User: The target is a bacterial dinitrogenase iron-molybdenum cofactor biosynthesis domain-containing protein.

Target sequence: MKIAVPLFNERISPHFGRSSRVLVVEVEDGVISRRAVVNVGGEKPFVIARRLVELGVDRLLCGGIQACCKEWLFRQGVSVVDNQMGVADEVLCRMLEAQSERTEGR

Starting minibinder: SYSEELIYFAYTLLALYDLGPSMSKKDREKFLDEFYDVSSDEEFKRIKRLAKKLVEDPDDEEVRKEAREVIDEVLNN

In silico complex, binder last:
């Protein structure tokens, strides 16, 4: 599974469409197996969204996002988890832990 | 130049400015947690105050005018 997280330094960018850097992680068996940072600085919001689809992103973990971008990403098969704030790695790890607990049951 | 924290606050305010009118109040309120206590500087206090006002009324024209001025000052130089 490939997850994109727009960044401001170590934090989730509060504004998807004004982001310059995007963390892209690959997750295998609930563990991050690869990390890369993609530069999207100066690109328009919809261009950023198209790049995420071209990169094969399955899930976007972001702050605020325009409704049109969110809807378009949804139609492309991207799960958008929006209005998230805080240190990117902490939020990402909490999301992965919650999914792991759900799949293991009880 | 402005500190990274003030620039972060300005981007958070910009998200409320741009996107707040299309958000629920519950979603706008989540952004307030990002205005943590950094210092007593008046610039930080001003942004935090404007953010609170935009959460309550994202369409307030006087608040939006002041917010836009501050955002432009911090982000556009």
């Amino acid at each position: 599974m490939k997850i994109a997280v727009p960044l401001f330094n170590e934090r989730i960018s509060p504004h998807f469409g004004r982001s310059s850097r995007v963390l892209v992680v690959e997750v295998e068996d609930g563990v991050i197996s690869r990390r890369a940072v993609v530069n999207v600085g100066g690109e328009k919001p919809f261009v950023i969204a198209r790049r995420l689809v071209e990169l094969g992103v399955d899930r976007l973990l972001c702050g605020g996002i325009q409704a049109c971008c969110k809807e378009w990403l949804f139609r492309q098969g991207v799960s958008v988890v929006d209005n998230q704030m805080g240190v990117a790695d902490e939020v990402l790890c909490r999301m992965l832990e919650a999914q792991s607990e759900r799949t293991e049951g009880r | 130049s402005y500190s990274e924290e003030l620039i972060y606050f300005a981007y958070t305010l910009l998200a409320l400015y741009d996107l707040g009118p299309s958000m629920s109040k519950k979603d706008r309120e989540k952004f307030l947690d990002e205005f943590y206590d950094v210092s007593s500087d008046e610039e930080f206090k001003r942004i935090k105050r404007l953010a609170k006002k935009l959460v309550e009324d994202p369409d307030d024209e006087e608040v939006r005018k002041e917010a836009r001025e501050v955002i432009d000052e911090v982000l556009n130089n």

Expert: Every structure and binding outcome here is predicted, not measured.

User: How would L19F/F31H change the binder's engagement with the target?

Expert: It is predicted to strengthen engagement. On the binder's first helix, F19 keeps leucine's contacts with target G64, I65 and Q66 and also reaches H15. On the second helix, H31 still lies against target M85 and adds a hydrogen bond to N83, which phenylalanine's side chain cannot make. Either substitution could account for the gain. This variant becomes the reference.

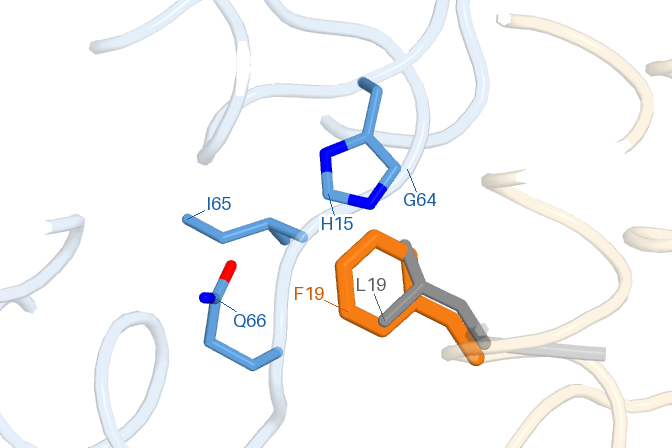
L19F beside target H15, G64, I65 and Q66, with the old side chain gray, the new one orange and target residues blue. Dashes in these pictures mark polar contacts in a single prediction; some don't hold up in repeat predictions, and the text doesn't count them.

User: Is D18E/F19L bad news for binding?

Expert: No, the prediction is neutral. E18 keeps aspartate's hydrogen bond to target H15 and adds a salt bridge with target R18, while L19 touches the same residues as F19. Leucine seems serviceable here, though the two substitutions could offset each other. The reference stays.

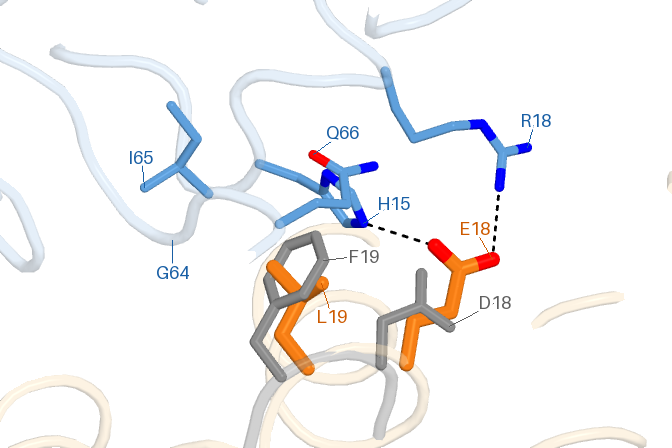
D18E and F19L with target H15, R18, G64, I65 and Q66.

User: Before I put Y11F/L75I on the order sheet, does it hurt binding?

Expert: No, it is expected to be essentially neutral, so it is not carried forward. Binder F11 rests on target F8, P14 and R18 as tyrosine does, suggesting that the ring matters more than the hydroxyl. Position 75, on the fourth helix, only grazes target R18 with either side chain.

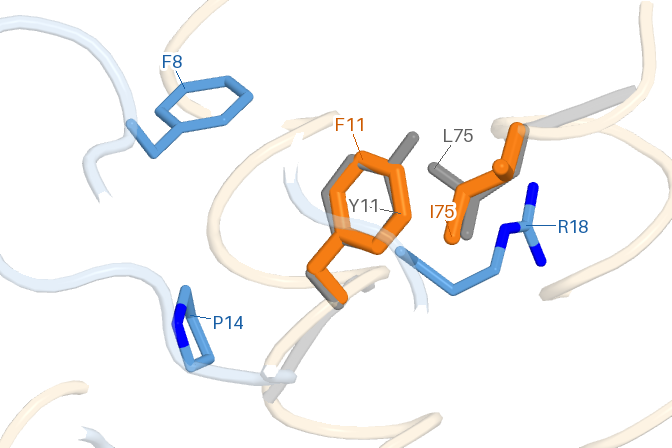
Y11F and L75I with target F8, P14 and R18.

User: Is E4A/L14M tolerated without loss of affinity?

Expert: Yes, with predicted affinity about unchanged. Alanine gives up binder E4's hydrogen bond to target N9, which appears dispensable. Methionine, another long hydrophobic side chain, takes over leucine's packing against target H15 and R18. The reference keeps E4 and L14.

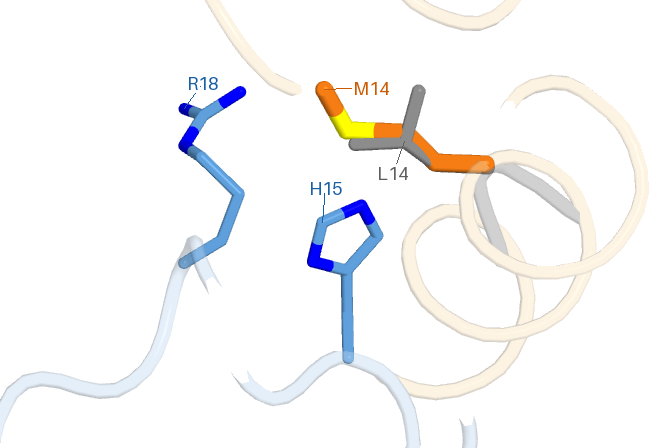
L14M with target H15 and R18.

User: Is binding worse or better with F19K?

Expert: Far worse in the prediction, and the variant is dropped. The binder can no longer be placed on the target with confidence, so lysine's contacts are unknown. F19 covers target H15 and G64 through Q66, and a flexible, charged side chain is probably a poor replacement for that hydrophobic cover.

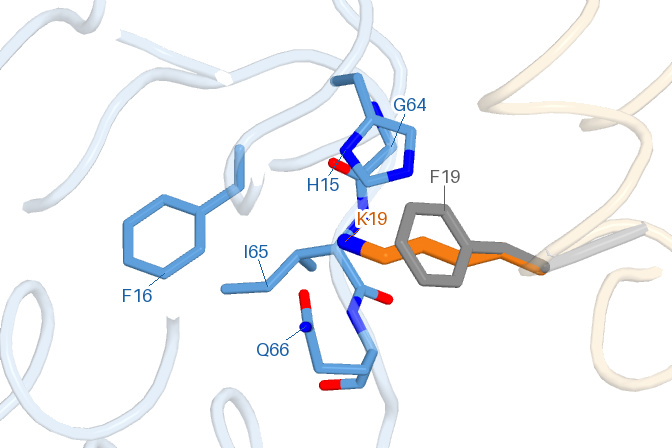
F19K laid onto the reference's pose, with target H15, F16, G64, I65 and Q66.

User: What does K30H do to engagement?

Expert: Modelled engagement is about unchanged. Binder K30, on the second helix, only brushes target N83, Q84 and M85. Histidine settles against M85, but that closer contact brings no clear benefit, and K30 stays.

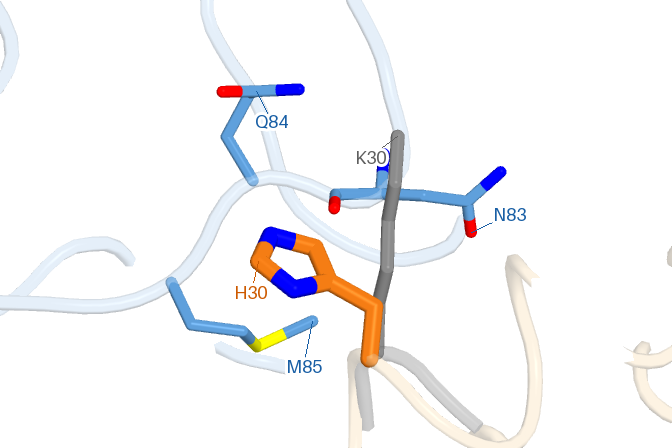
K30H with target N83, Q84 and M85.

User: Does E34A spell trouble for binding?

Expert: No, predicted binding rises. Binder E34 forms a salt bridge with target R11; alanine loses it and sits against target M85. Nearby, binder H31 now packs against target N83, binder D33 against M85, and binder Y36 against R11. The smaller side chain may let this stretch nestle closer, outweighing the ion pair. This is the new reference, carrying L19F/F31H/E34A.

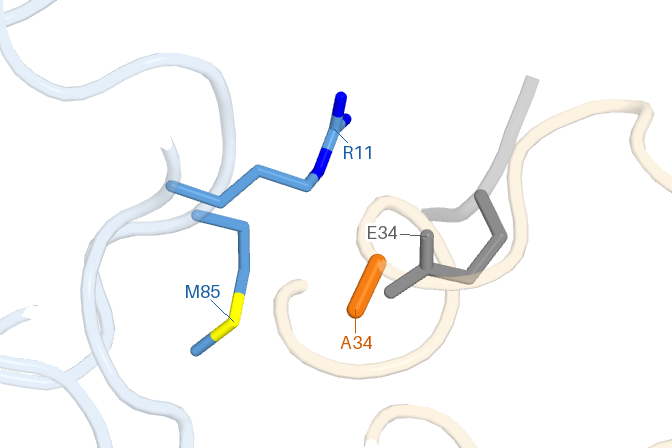
E34A with target R11 and M85.

User: If I order A15I, am I hurting binding?

Expert: Yes, predicted binding suffers badly. Binder A15, on the first helix, sits against target H15. Isoleucine also reaches target P14 and G64, but binder F19 loses G64 and binder D27 loses target N83. The branched side chain probably acts as a wedge where there is little room. A15 stays.

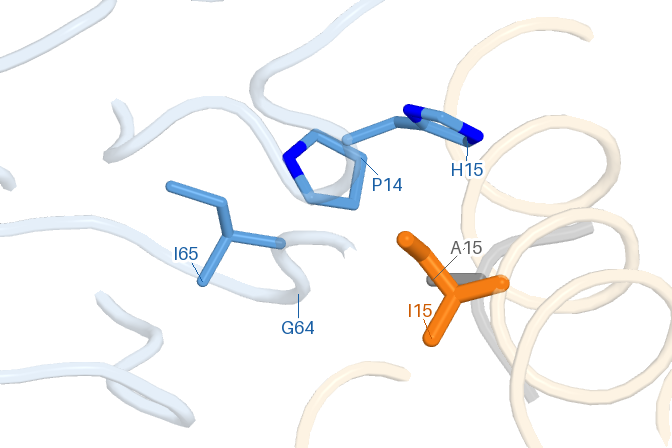
A15I with target P14, H15, G64 and I65.

User: Does affinity survive E4D/D18A?

Expert: Yes, computed affinity holds about level. Binder E4 makes only glancing contact in the current reference, whereas D4 packs against target F8 and hydrogen bonds to N9. Meanwhile, alanine removes binder D18's hydrogen bond to target H15. Either both bonds matter little or the gain balances the loss. Neither substitution is kept.

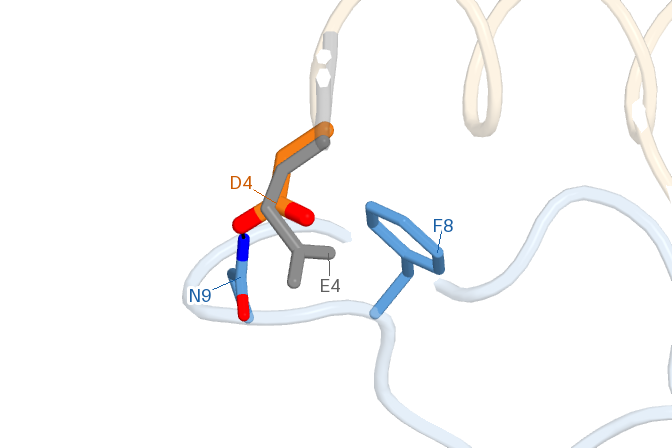
E4D with target F8 and N9.

User: Worse or better with T12S?

Expert: Neither, by the prediction. Serine touches target P14 as threonine does, although binder Y11 slips off that proline. Threonine's extra methyl seems to contribute little, and the reference is unchanged.

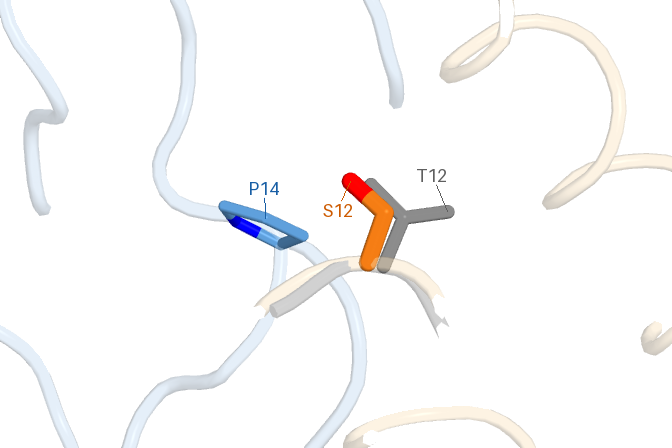
T12S with target P14.

User: How would D33N affect engagement?

Expert: It should leave engagement about the same, according to the model. Binder D33 leans on target M85, while the similarly sized, uncharged asparagine barely reaches it. Neither the charge nor that contact looks essential. D33 remains.

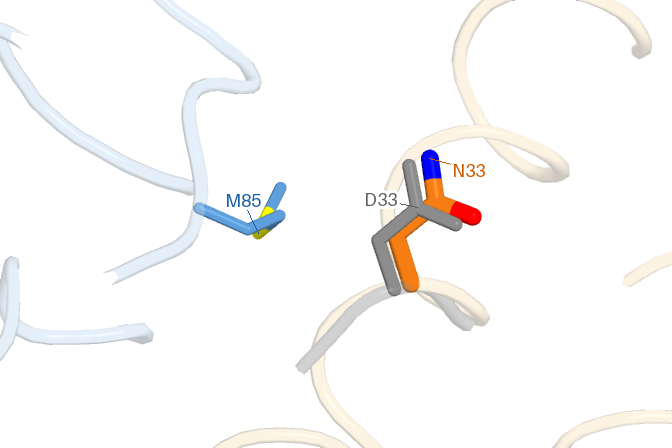
D33N with target M85.

User: Is D33E/N77D bad news?

Expert: No, it is neutral news for predicted binding. The longer E33 still rests on target M85. At the binder's C-terminus, D77 replaces asparagine's hydrogen bond to target R18 with a salt bridge. An ion pair at a chain end may be too mobile to add much. The reference stands.

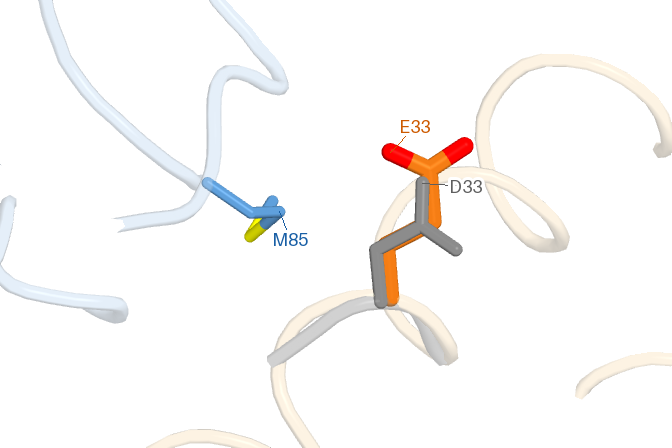
D33E with target M85.

User: Before L14V goes on an order, would it hurt binding?

Expert: Yes, binding is predicted to suffer, so L14 stays. Valine touches target H15 and R18 just as leucine does, so the contacts alone do not explain the drop. Valine is shorter and branches near the backbone, which may loosen packing or destabilize the helix. That would fit the earlier tolerance of methionine.

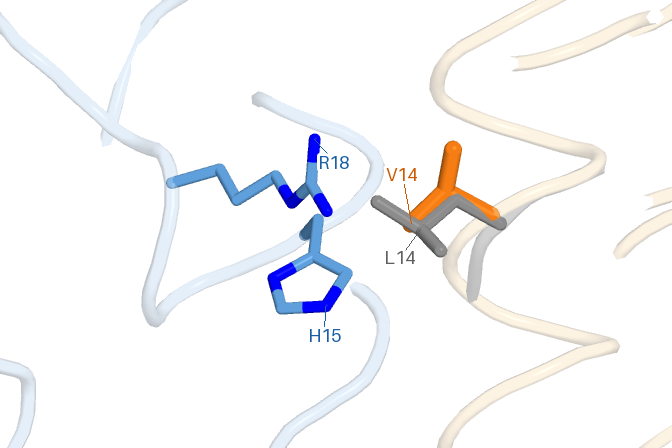
L14V with target H15 and R18.

User: Can the binder take Y8N/H31Y without losing affinity?

Expert: No, predicted affinity falls. Binder Y8 spans target F8, R11 and P14, while asparagine retains only F8. Y31 keeps histidine's contacts with target N83 and M85 and adds a hydrogen bond to the G64 backbone, but binder D27 and D33 lose their packing on the target. The missing ring at 8 or the extra bulk at 31 could be responsible. Both are discarded.

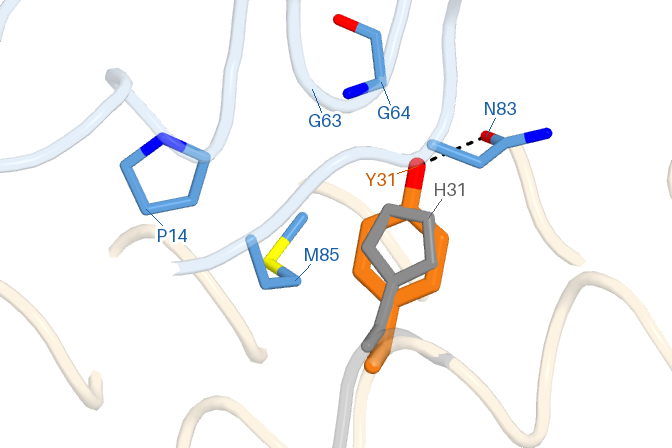
H31Y with target P14, G63, G64, N83 and M85.

User: Is binding worse or better with Y8H/F19E?

Expert: It is predicted to be far worse, and the reference holds. Binder H8 preserves tyrosine's packing partners and hydrogen bonds to target R11. E19 keeps target I65 and Q66 but loses H15 and G64. Given the lysine result, charge at 19 is the likelier cause, although H8 is not tested alone.

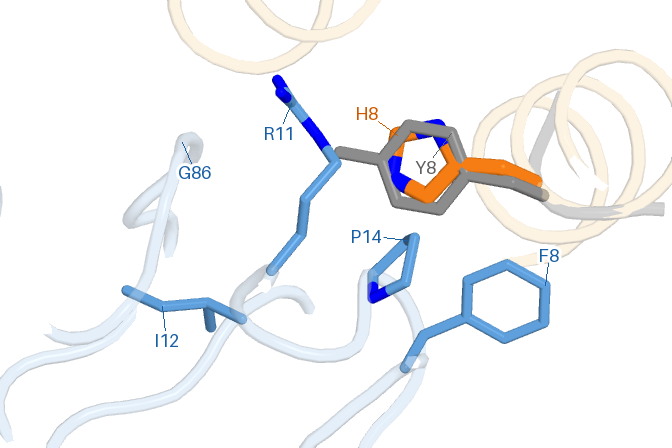
Y8H with target F8, R11, I12, P14 and G86.

User: How would F19Y change engagement?

Expert: Predicted engagement stays about level. Tyrosine retains phenylalanine's packing and adds hydrogen bonds to target H15 and the G17 backbone. Those may merely repay the cost of taking the hydroxyl out of water. The site appears to accept a polar tip on a hydrophobic ring, but F19 stays.

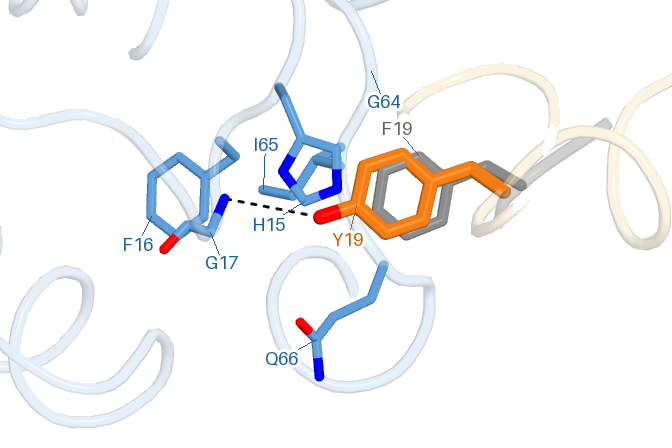
F19Y with target H15, F16, G17, G64, I65 and Q66.

User: Is Y11D/H31S a problem for binding?

Expert: Yes, modelled binding weakens. Binder D11 gains a salt bridge with target R18 but loses tyrosine's contact with target F8. S31 gives up histidine's hold on target N83 and only skims M85, though binder D27 gains a hydrogen bond to N83. Both substitutions remove a packed ring, so either could explain the loss. Neither is kept.

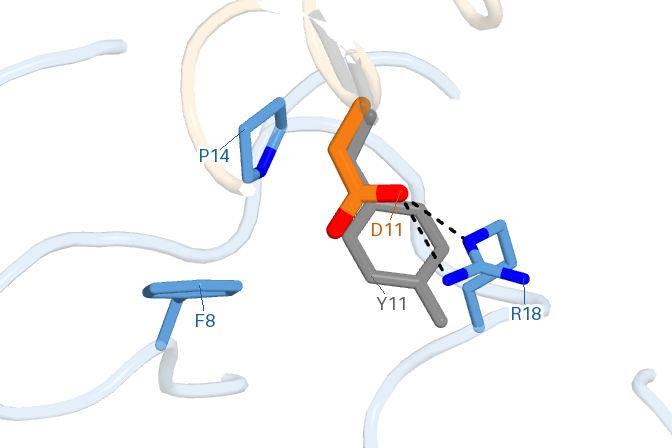
Y11D with target F8, P14 and R18.

User: Which design comes out best, and what does this target want?

Expert: The best is L19F/F31H/E34A, predicted to bind far better than the starting design, with a confidently modelled interface.

Final sequence: SYSEELIYFAYTLLALYDFGPSMSKKDREKHLDAFYDVSSDEEFKRIKRLAKKLVEDPDDEEVRKEAREVIDEVLNN

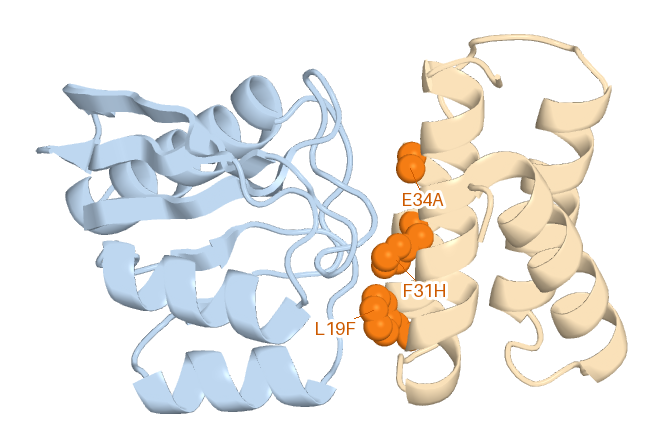
The final complex, with the target pale blue, the binder pale orange and side chains that differ from the start as orange spheres.

The predictions favor close packing against the target's loops. On the binder's first helix, I7, Y8 and Y11 cover target F8, with the tyrosines also reaching P14. Rings at 8 and 11 look preferable, though the evidence comes from paired substitutions. Against target H15, position 14 favors a longer hydrophobic residue, leucine or methionine, and position 15 favors small alanine. Position 19, over target G64 through Q66, suits phenylalanine, tyrosine or probably leucine.

On the second helix, the best design places histidine at 31, hydrogen bonded to target N83, and alanine at 34 against M85. Binder positions 4, 12, 18, 30, 33, 75 and 77 appear tolerant of the substitutions tried.

The predictions argue against charge at 19, bulk at 15 and valine at 14. They also give little reason to chase salt bridges: none of those added to target R18 comes with an improvement, and the substitution that removes the one to target R11 improves predicted binding.